# Nanobody mutations against a DUF7716 domain-containing protein

The target is a DUF7716 domain-containing protein from Oscillospiraceae.

Target sequence: MENMQITTIKDALINAPNLLWSDSLFLPDTLIWELETKAVICDPDDVESEDDEIPQIAKEMGLPLSIGIQDIQQVMDNARQQVEDCSIEQLFEAFLYYYDNDAFIEF

Starting nanobody, numbered sequentially along the chain: QVQLVESGGGLVQPGGSLRLSCAASGSTSRLYSRGWYRQAPGKQRELVAHITSGKREIYADSVKGRFTISRDNAKNTVYLQMNSLKPEDTAVYYCNELTYPFGSSGGITGAYYTSWGQGTQVTVSS

In silico complex, binder last:
């Protein structure tokens, strides 16, 4: 059963524990991401042809960047281990930091 | 409160090269995007290139392959290497930073804010 999920960054971060670890979050190539930035969760290997590097839905929605759900799950778990009652604002900072630095933030 | 200081502009012949620098000082976030916009006479200010505090580089289509943005974290400075310059690259180049605001306990607390440098003139002329 093929599933894709149109979402926001906010919902992806909140729901990360329930997402399929082998999927990726697809993101726009813009200067700034916000919590309400639209994104897609789907299988990164579900491509139409050997010339395509990303799934058709990500291509159609203009979402050429990506990060694995497994990475997001680890980032969210790491943030929650550092801060009791970690806020969405702190989760978002941790996510952006990880994407930019390939490292976990230290609060 | 971020202050941005550009340098490296000047006059160059077509096909030449210039390197712009933008040094940042003052209170800075660990999450930002910094780079350049440019404005030619009678035209709107347009994006040239930006680099995030991490690894993402964004270029306008008109400069891809000719311009390269880079960052030196030790100097808190971003560089724009401009090769194969054309007369249409003539403009005032403004350093620009988009910065996420932080709360006292961490966390991004609101919309990003924008800082601008004073501009440096680049003129490409035969």
């Amino acid at each position: 059963m093929e599933n894709m999920q149109i979402t926001t960054i906010k919902d992806a971060l909140i729901n990360a524990p329930n997402l399929l670890w082998s999927d990726s979050l697809f993101l726009p190539d813009t200067l700034i991401w916000e919590l309400e930035t639209k994104a897609v969760i789907c299988d990164p290997d579900d491509v139409e042809s050997e010339d395509d590097e990303i799934p058709q839905i990500a291509k159609e929605m203009g979402l050429p960047l990506s990060i694995g759900i497994q990475d997001i799950q680890q980032v969210m778990d790491n943030a929650r281990q550092q801060v009791e009652d970690c806020s969405i604002e702190q989760l978002f900072e941790a996510f952006l930091y990880y994407y930019d630095n390939d490292a976990f933030i230290e609060f | 409160q971020v202050q941005l200081v550009e340098s490296g502009g000047g006059l160059v012949q077509p096909g030449g090269s210039l390197r712009l620098s933008c040094a940042a000082s003052g209170s800075t976030s660990r999450l930002y995007s910094r780079g350049w916009y440019r404005q030619a006479p009678g035209k709107q200010r347009e994006l040239v290139a930006h680099i995030t505090s991490g690894k993402r580089e964004i270029y306008a289509d008109s400069v891809k392959g000719r311009f390269t943005i880079s960052r030196d974290n030790a100097k808190n400075t971003v560089y724009l290497q401009m090769n194969s310059l054309k007369p249409e690259d003539t403009a005032v180049y403004y350093c620009n930073e988009l910065t996420y605001p932080f709360g006292s306990s961490g966390g991004i607390t609101g919309a990003y804010y924008t800082s601008w440098g004073q501009g440096t003139q680049v003129t490409v002329s035969s």

All structures and binding outcomes here are computer predictions, not measurements.

## 1. p.Ser33Ala

The prediction for p.Ser33Ala was strongly unfavorable, and the starting design remained the incumbent. Ser33, in CDR1, had only grazed target Leu31, yet the alanine candidate could not be placed reliably. So faint a contact did not explain the result, though the hydroxyl may have helped shape the binding surface.

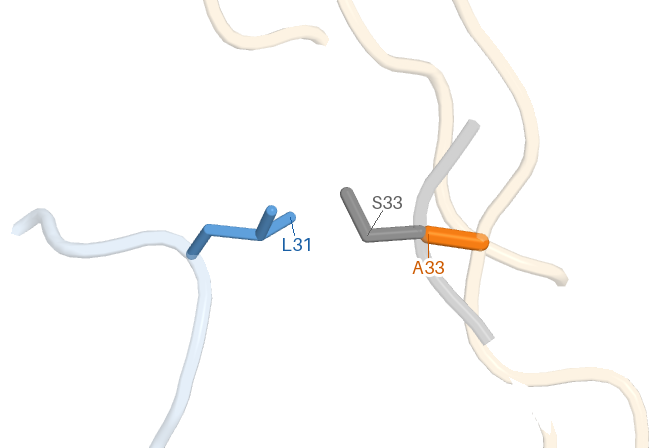
p.Ser33Ala near target Leu31, with the old side chain gray, the new one orange and the target blue. Each close-up shows one of several predicted models, with close polar atoms joined by dashes; the description keeps to bonds found in a majority of the models.

## 2. p.Gly54Tyr

The model said p.Gly54Tyr left binding about as strong as the incumbent's. In CDR2, glycine had skimmed target Asp100; tyrosine lay against target Trp33 and Tyr99 and hydrogen-bonded to Asp100 through its backbone. Other contacts formed, but binder Arg30, Ser53 and Ile108 lost hydrogen bonds, so gains and losses probably cancelled. The mutation was not kept.

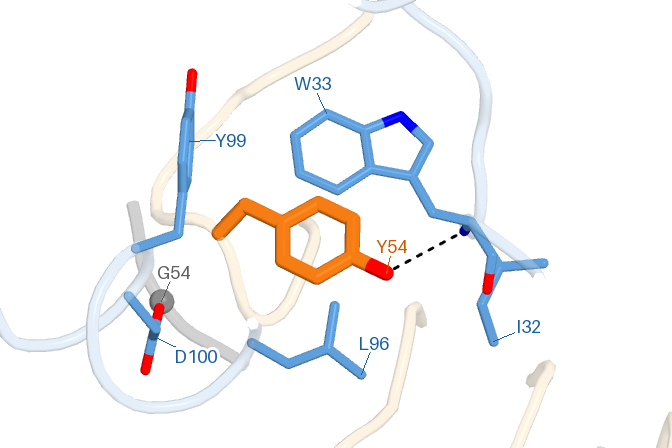
p.Gly54Tyr near target Trp33, Tyr99 and Asp100, with the old binder overlaid on the new pose.

## 3. p.Phe102Asn

p.Phe102Asn rendered the binder neither more nor less potent in the prediction, and was set aside. The CDR3 phenylalanine had rested on target Glu93, which asparagine hardly reached, and binder Leu31 also lost touch with that glutamate. This packing apparently contributed little.

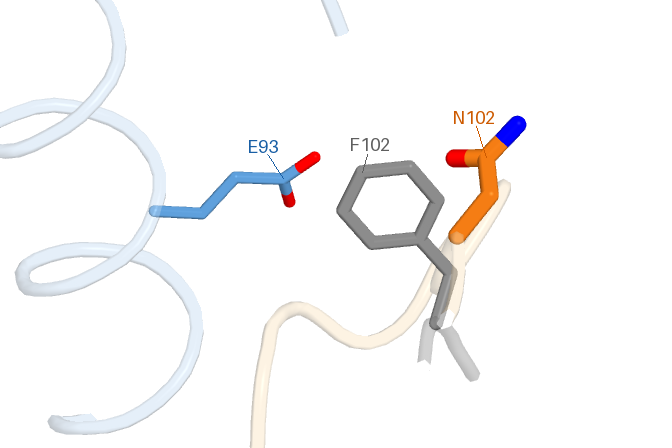
p.Phe102Asn beside target Glu93.

## 4. p.His50Thr

With p.His50Thr, predicted binding fell below the incumbent's. The CDR2 histidine had packed against target Leu31, and the threonine candidate had no dependable pose. A short, branched side chain may have covered the leucine less well than a flat ring.

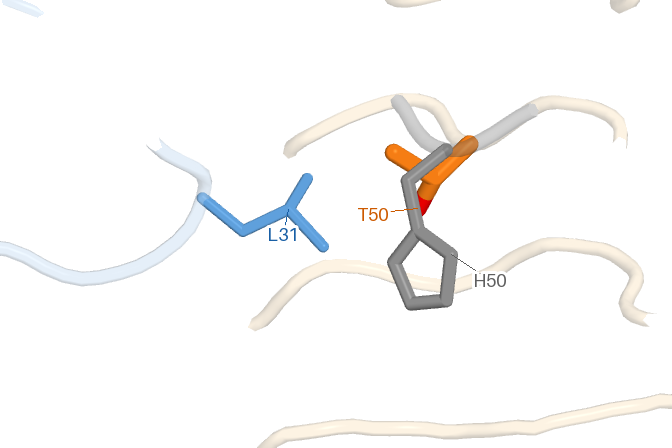
p.His50Thr beside target Leu31.

## 5. p.Ser53His

p.Ser53His had essentially no computed effect and was not retained. This CDR2 position traded a hydrogen bond to target Asp100 for packing on target Trp33. The backbone of binder Gly54 picked up a bond to Asp100, perhaps compensating, while binder Arg30 lost its bond to the backbone of target Glu106.

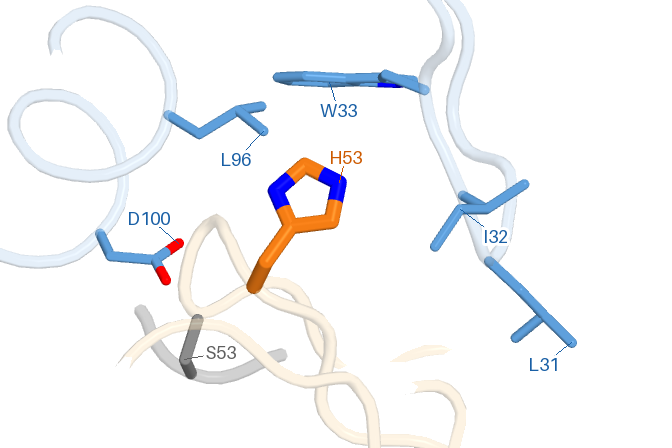
p.Ser53His near target Trp33 and Asp100, with the old binder overlaid on the new pose.

## 6. p.Leu31Trp

According to the model, p.Leu31Trp weakened the interface. The binder's Leu31, in CDR1, had nestled against Glu93, Leu96 and Tyr97 on a target helix. With tryptophan, the binding arrangement became uncertain, suggesting that the indole was too bulky for a site that suited leucine.

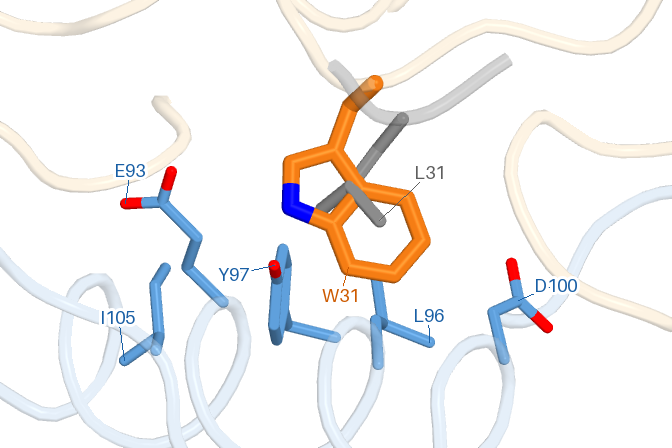
p.Leu31Trp facing target Glu93, Leu96 and Tyr97.

## 7. p.Tyr100Leu

p.Tyr100Leu made the binder less potent in the prediction. The CDR3 tyrosine had packed on target Ile32 and Leu96 and hydrogen-bonded to the backbone of target Trp33. The leucine candidate gave no trustworthy pose. Leucine preserved hydrophobicity but lacked both ring and hydroxyl, and either could have mattered.

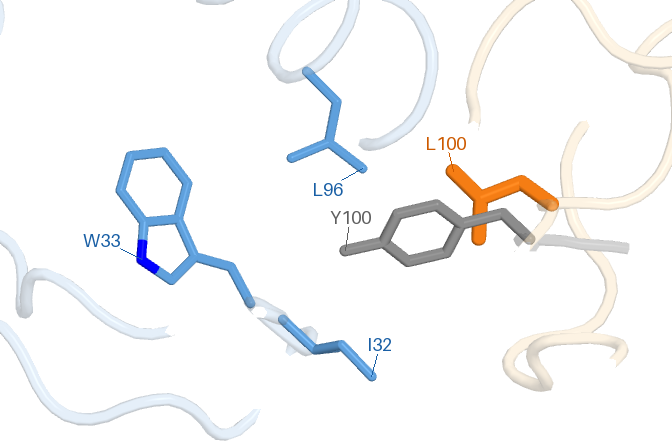
p.Tyr100Leu near target Ile32, Trp33 and Leu96.

## 8. p.Leu98Pro

For p.Leu98Pro, modelled binding was far below the incumbent's. Leu98 of CDR3 had made hydrophobic contact with target Leu31 and Ile32, and the proline candidate could not be positioned with confidence. Proline has less reach and restricts the backbone, so it may have disturbed both the packing and the loop.

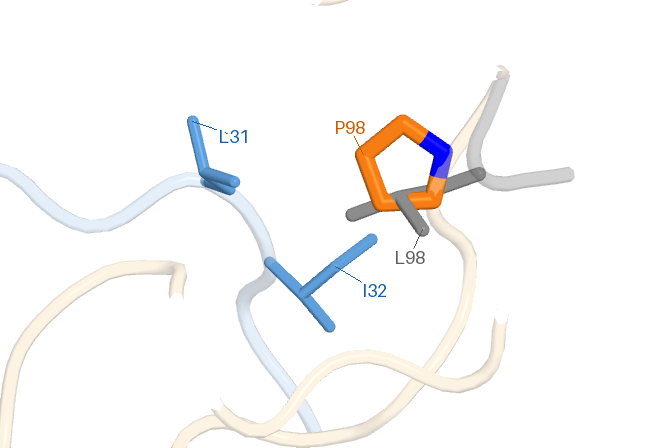
p.Leu98Pro near target Leu31 and Ile32, with the variant overlaid on the earlier design's pose.

## 9. p.His50Lys

The computed effect of p.His50Lys was highly unfavorable. As with threonine, replacing the ring that met target Leu31 left the pose unresolved. Lysine may have fared even worse because it also brought a charge to a hydrophobic contact.

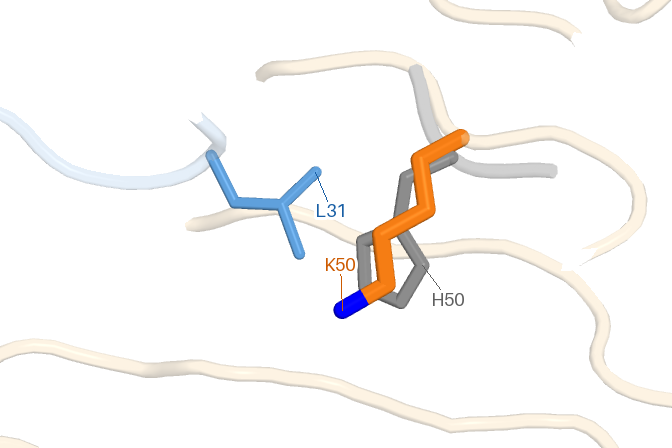
p.His50Lys beside target Leu31.

## 10. p.Ile58Phe

The model found the interface about equally strong with p.Ile58Phe, so the incumbent stayed. In CDR2, isoleucine had touched target Leu31; phenylalanine extended that packing to target Asp29 and Thr30, while binder Arg56 lost contact with target Leu65. The site seemed to tolerate a larger hydrophobic group without rewarding it.

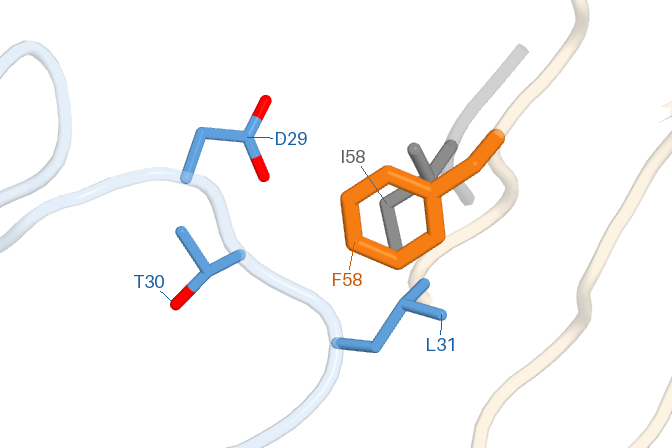
p.Ile58Phe along target Asp29, Thr30 and Leu31.

## 11. p.Gly54Ser

p.Gly54Ser lowered the binder's expected potency. Serine packed on and hydrogen-bonded to target Asp100, which glycine had only brushed, and binder Ile58 reached target Thr30. However, binder Arg30 lost its bond to the backbone of target Glu106, and binder Leu31 left target Glu93. Unlike tyrosine, serine added no aromatic packing that might have offset such losses.

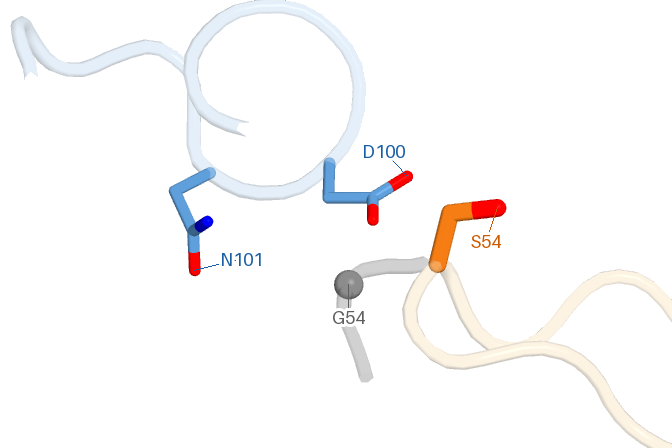
p.Gly54Ser near target Asp100 and Asn101.

## 12. p.Gly110Val

With p.Gly110Val, predicted binding rose, and this candidate became the incumbent. Neither residue at this CDR3 position touched the target consistently. Instead, binder Phe102 gained packing on target Phe92 and Leu96, while the backbone hydrogen bonds from binder Ser105, Gly107 and Ile108 to target Gln90, Glu93 and Glu89, respectively, disappeared. Valine, being less flexible than glycine, may have favored a loop shape that buried more hydrophobic surface.

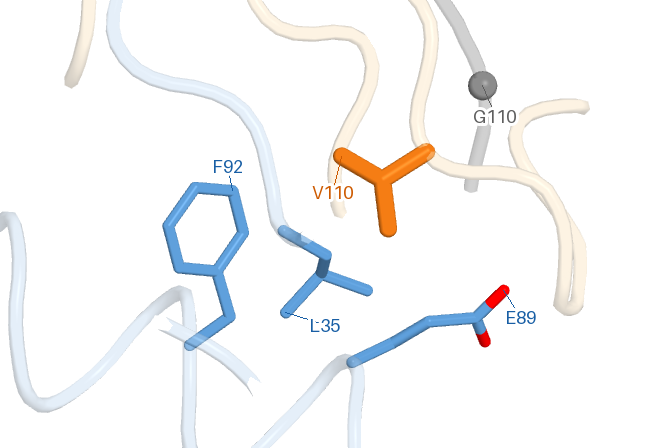
p.Gly110Val with target Leu35, Glu89 and Phe92.

## 13. p.Ser53Tyr

The prediction for p.Ser53Tyr was unfavorable against the new incumbent. Tyrosine exchanged serine's hydrogen bond to target Asp100 for one to the backbone of target Trp33, and packed on target Trp33, Leu96 and Asp100. Meanwhile, binder Phe102 lost its recent contact with Leu96. The ring, larger than the tolerated histidine, may have displaced more useful packing.

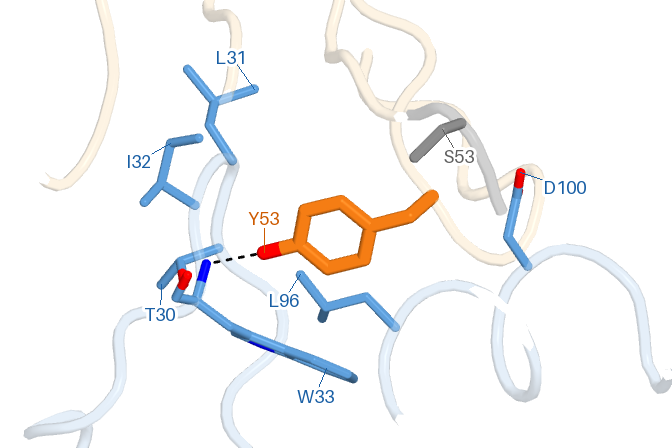
p.Ser53Tyr near target Trp33, Leu96 and Asp100, with the old binder overlaid on the new pose.

## 14. p.Gly54Arg

The model said p.Gly54Arg greatly weakened the interface. Arginine leaned on target Asp100, where glycine had made only glancing contact, but formed no salt bridge. The contacts did not explain a drop this large, although an unpaired charge can be costly at an interface.

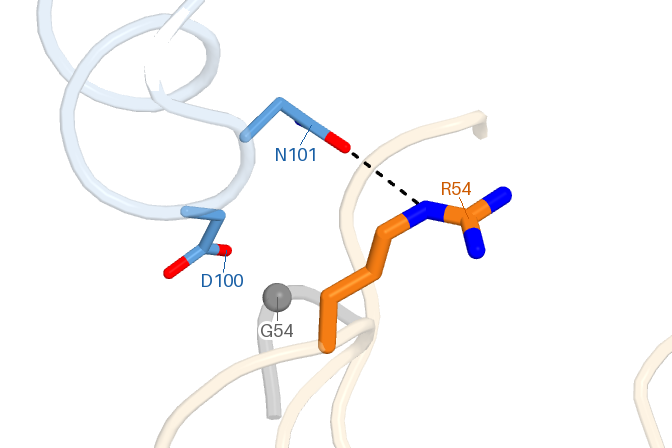
p.Gly54Arg near target Asp100 and Asn101.

## 15. p.Gly107Ser

p.Gly107Ser rendered the binder more potent in the prediction, and joined Val110 in the new incumbent. This CDR3 position had no lasting target contact just before or after the mutation, but over in CDR2 the Gly54 backbone gained a hydrogen bond to target Asp100. The benefit was presumably indirect, perhaps from a steadier CDR3 seating the binder differently.

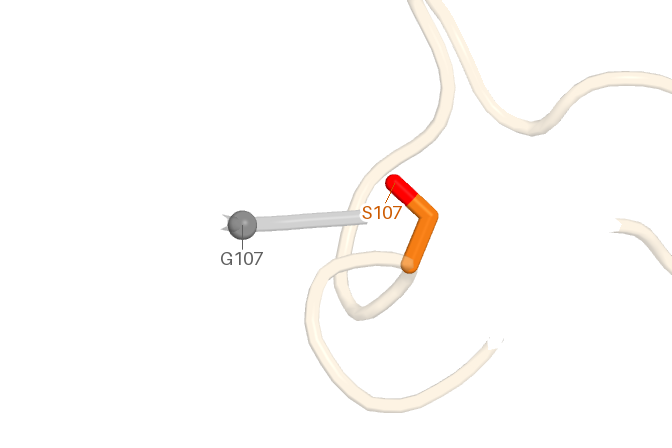
p.Gly107Ser, with the old binder overlaid on the new pose and no target residue close enough to draw.

## 16. p.Ser53Tyr

When p.Ser53Tyr was applied to the incumbent carrying Ser107 and Val110, predicted binding dropped steeply. Tyrosine again gave up serine's bond to target Asp100, bonded to the Trp33 backbone and packed on Trp33, Leu96 and Asp100. This time, binder Ser33 and framework Leu47 lost contact with target Leu31, and binder Ala111 with target Glu34. In both backgrounds, the ring appeared to be accommodated at the expense of packing elsewhere.

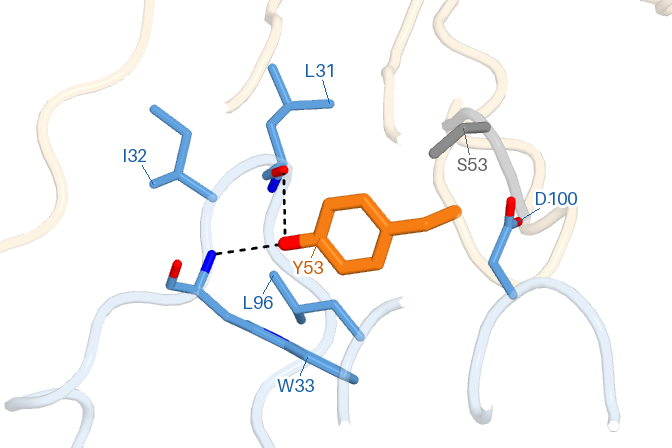
p.Ser53Tyr near target Leu31, Trp33, Leu96 and Asp100.

## 17. p.Ile58Asn

The modelled effect of p.Ile58Asn was strongly unfavorable. Asparagine still touched target Leu31 and added a hydrogen bond to the backbone of target Asp29, but binder Ser33 lost its packing on Leu31. Since phenylalanine had been tolerated, the position probably needed hydrophobic character more than another hydrogen bond.

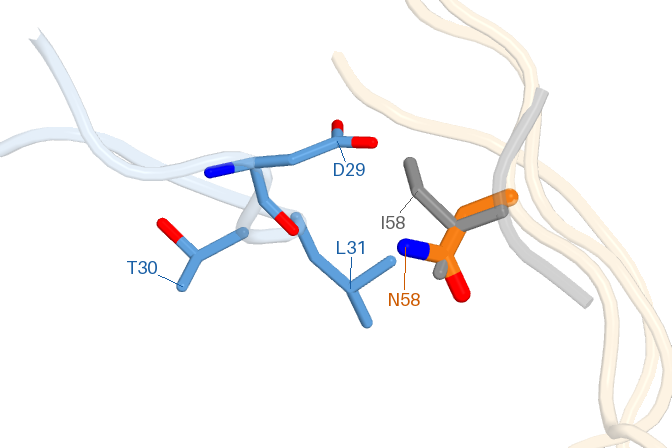
p.Ile58Asn along target Asp29, Thr30 and Leu31.

## The resulting design and what the target favors

The best design was candidate 15, carrying p.Gly107Ser and p.Gly110Val. Its predicted binding was far better than the starting design's, with moderate confidence in the modelled interface.

Final sequence: QVQLVESGGGLVQPGGSLRLSCAASGSTSRLYSRGWYRQAPGKQRELVAHITSGKREIYADSVKGRFTISRDNAKNTVYLQMNSLKPEDTAVYYCNELTYPFGSSGSITVAYYTSWGQGTQVTVSS

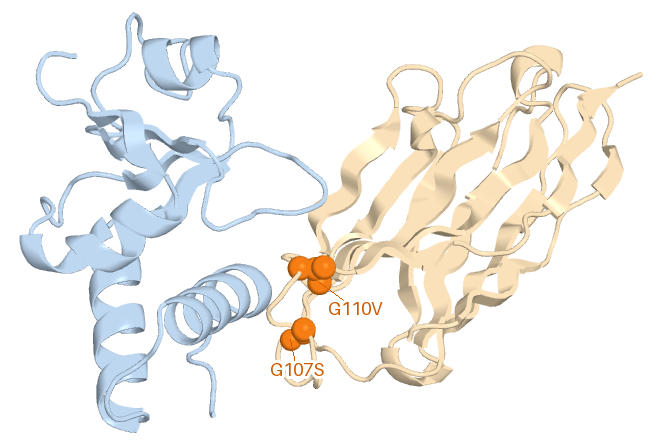
The final complex, with the target pale blue, the binder pale orange and the mutated side chains Ser107 and Val110 as orange spheres.

The predictions favored a close, largely hydrophobic fit around the target loop bearing Leu31 and Ile32. On the binder, that meant keeping Ser33, the His50 ring, Leu98 and a hydrophobic residue at 58. Against the target helix bearing Phe92, Glu93 and Leu96, they favored a leucine-sized residue at binder position 31 and tyrosine at 100, which also bonded to the target's Trp33 backbone. Binder Phe102 packed on this helix too, though it had been replaceable before Val110 arrived.

Polar contacts completed the modelled interface. Binder Arg30 and Arg56, neither of them mutated, formed salt bridges with target Glu93 and Asp29, respectively, while binder Ser53 and the Gly54 backbone hydrogen-bonded to target Asp100.

At binder positions, the predictions argued against alanine at 33, threonine or lysine at 50, tryptophan at 31, tyrosine at 53, serine or arginine at 54, asparagine at 58, proline at 98 and leucine at 100. They favored preserving the existing contact residues and replacing the CDR3 glycines at 107 and 110 with serine and valine, which seemed to help through the shape of the loop.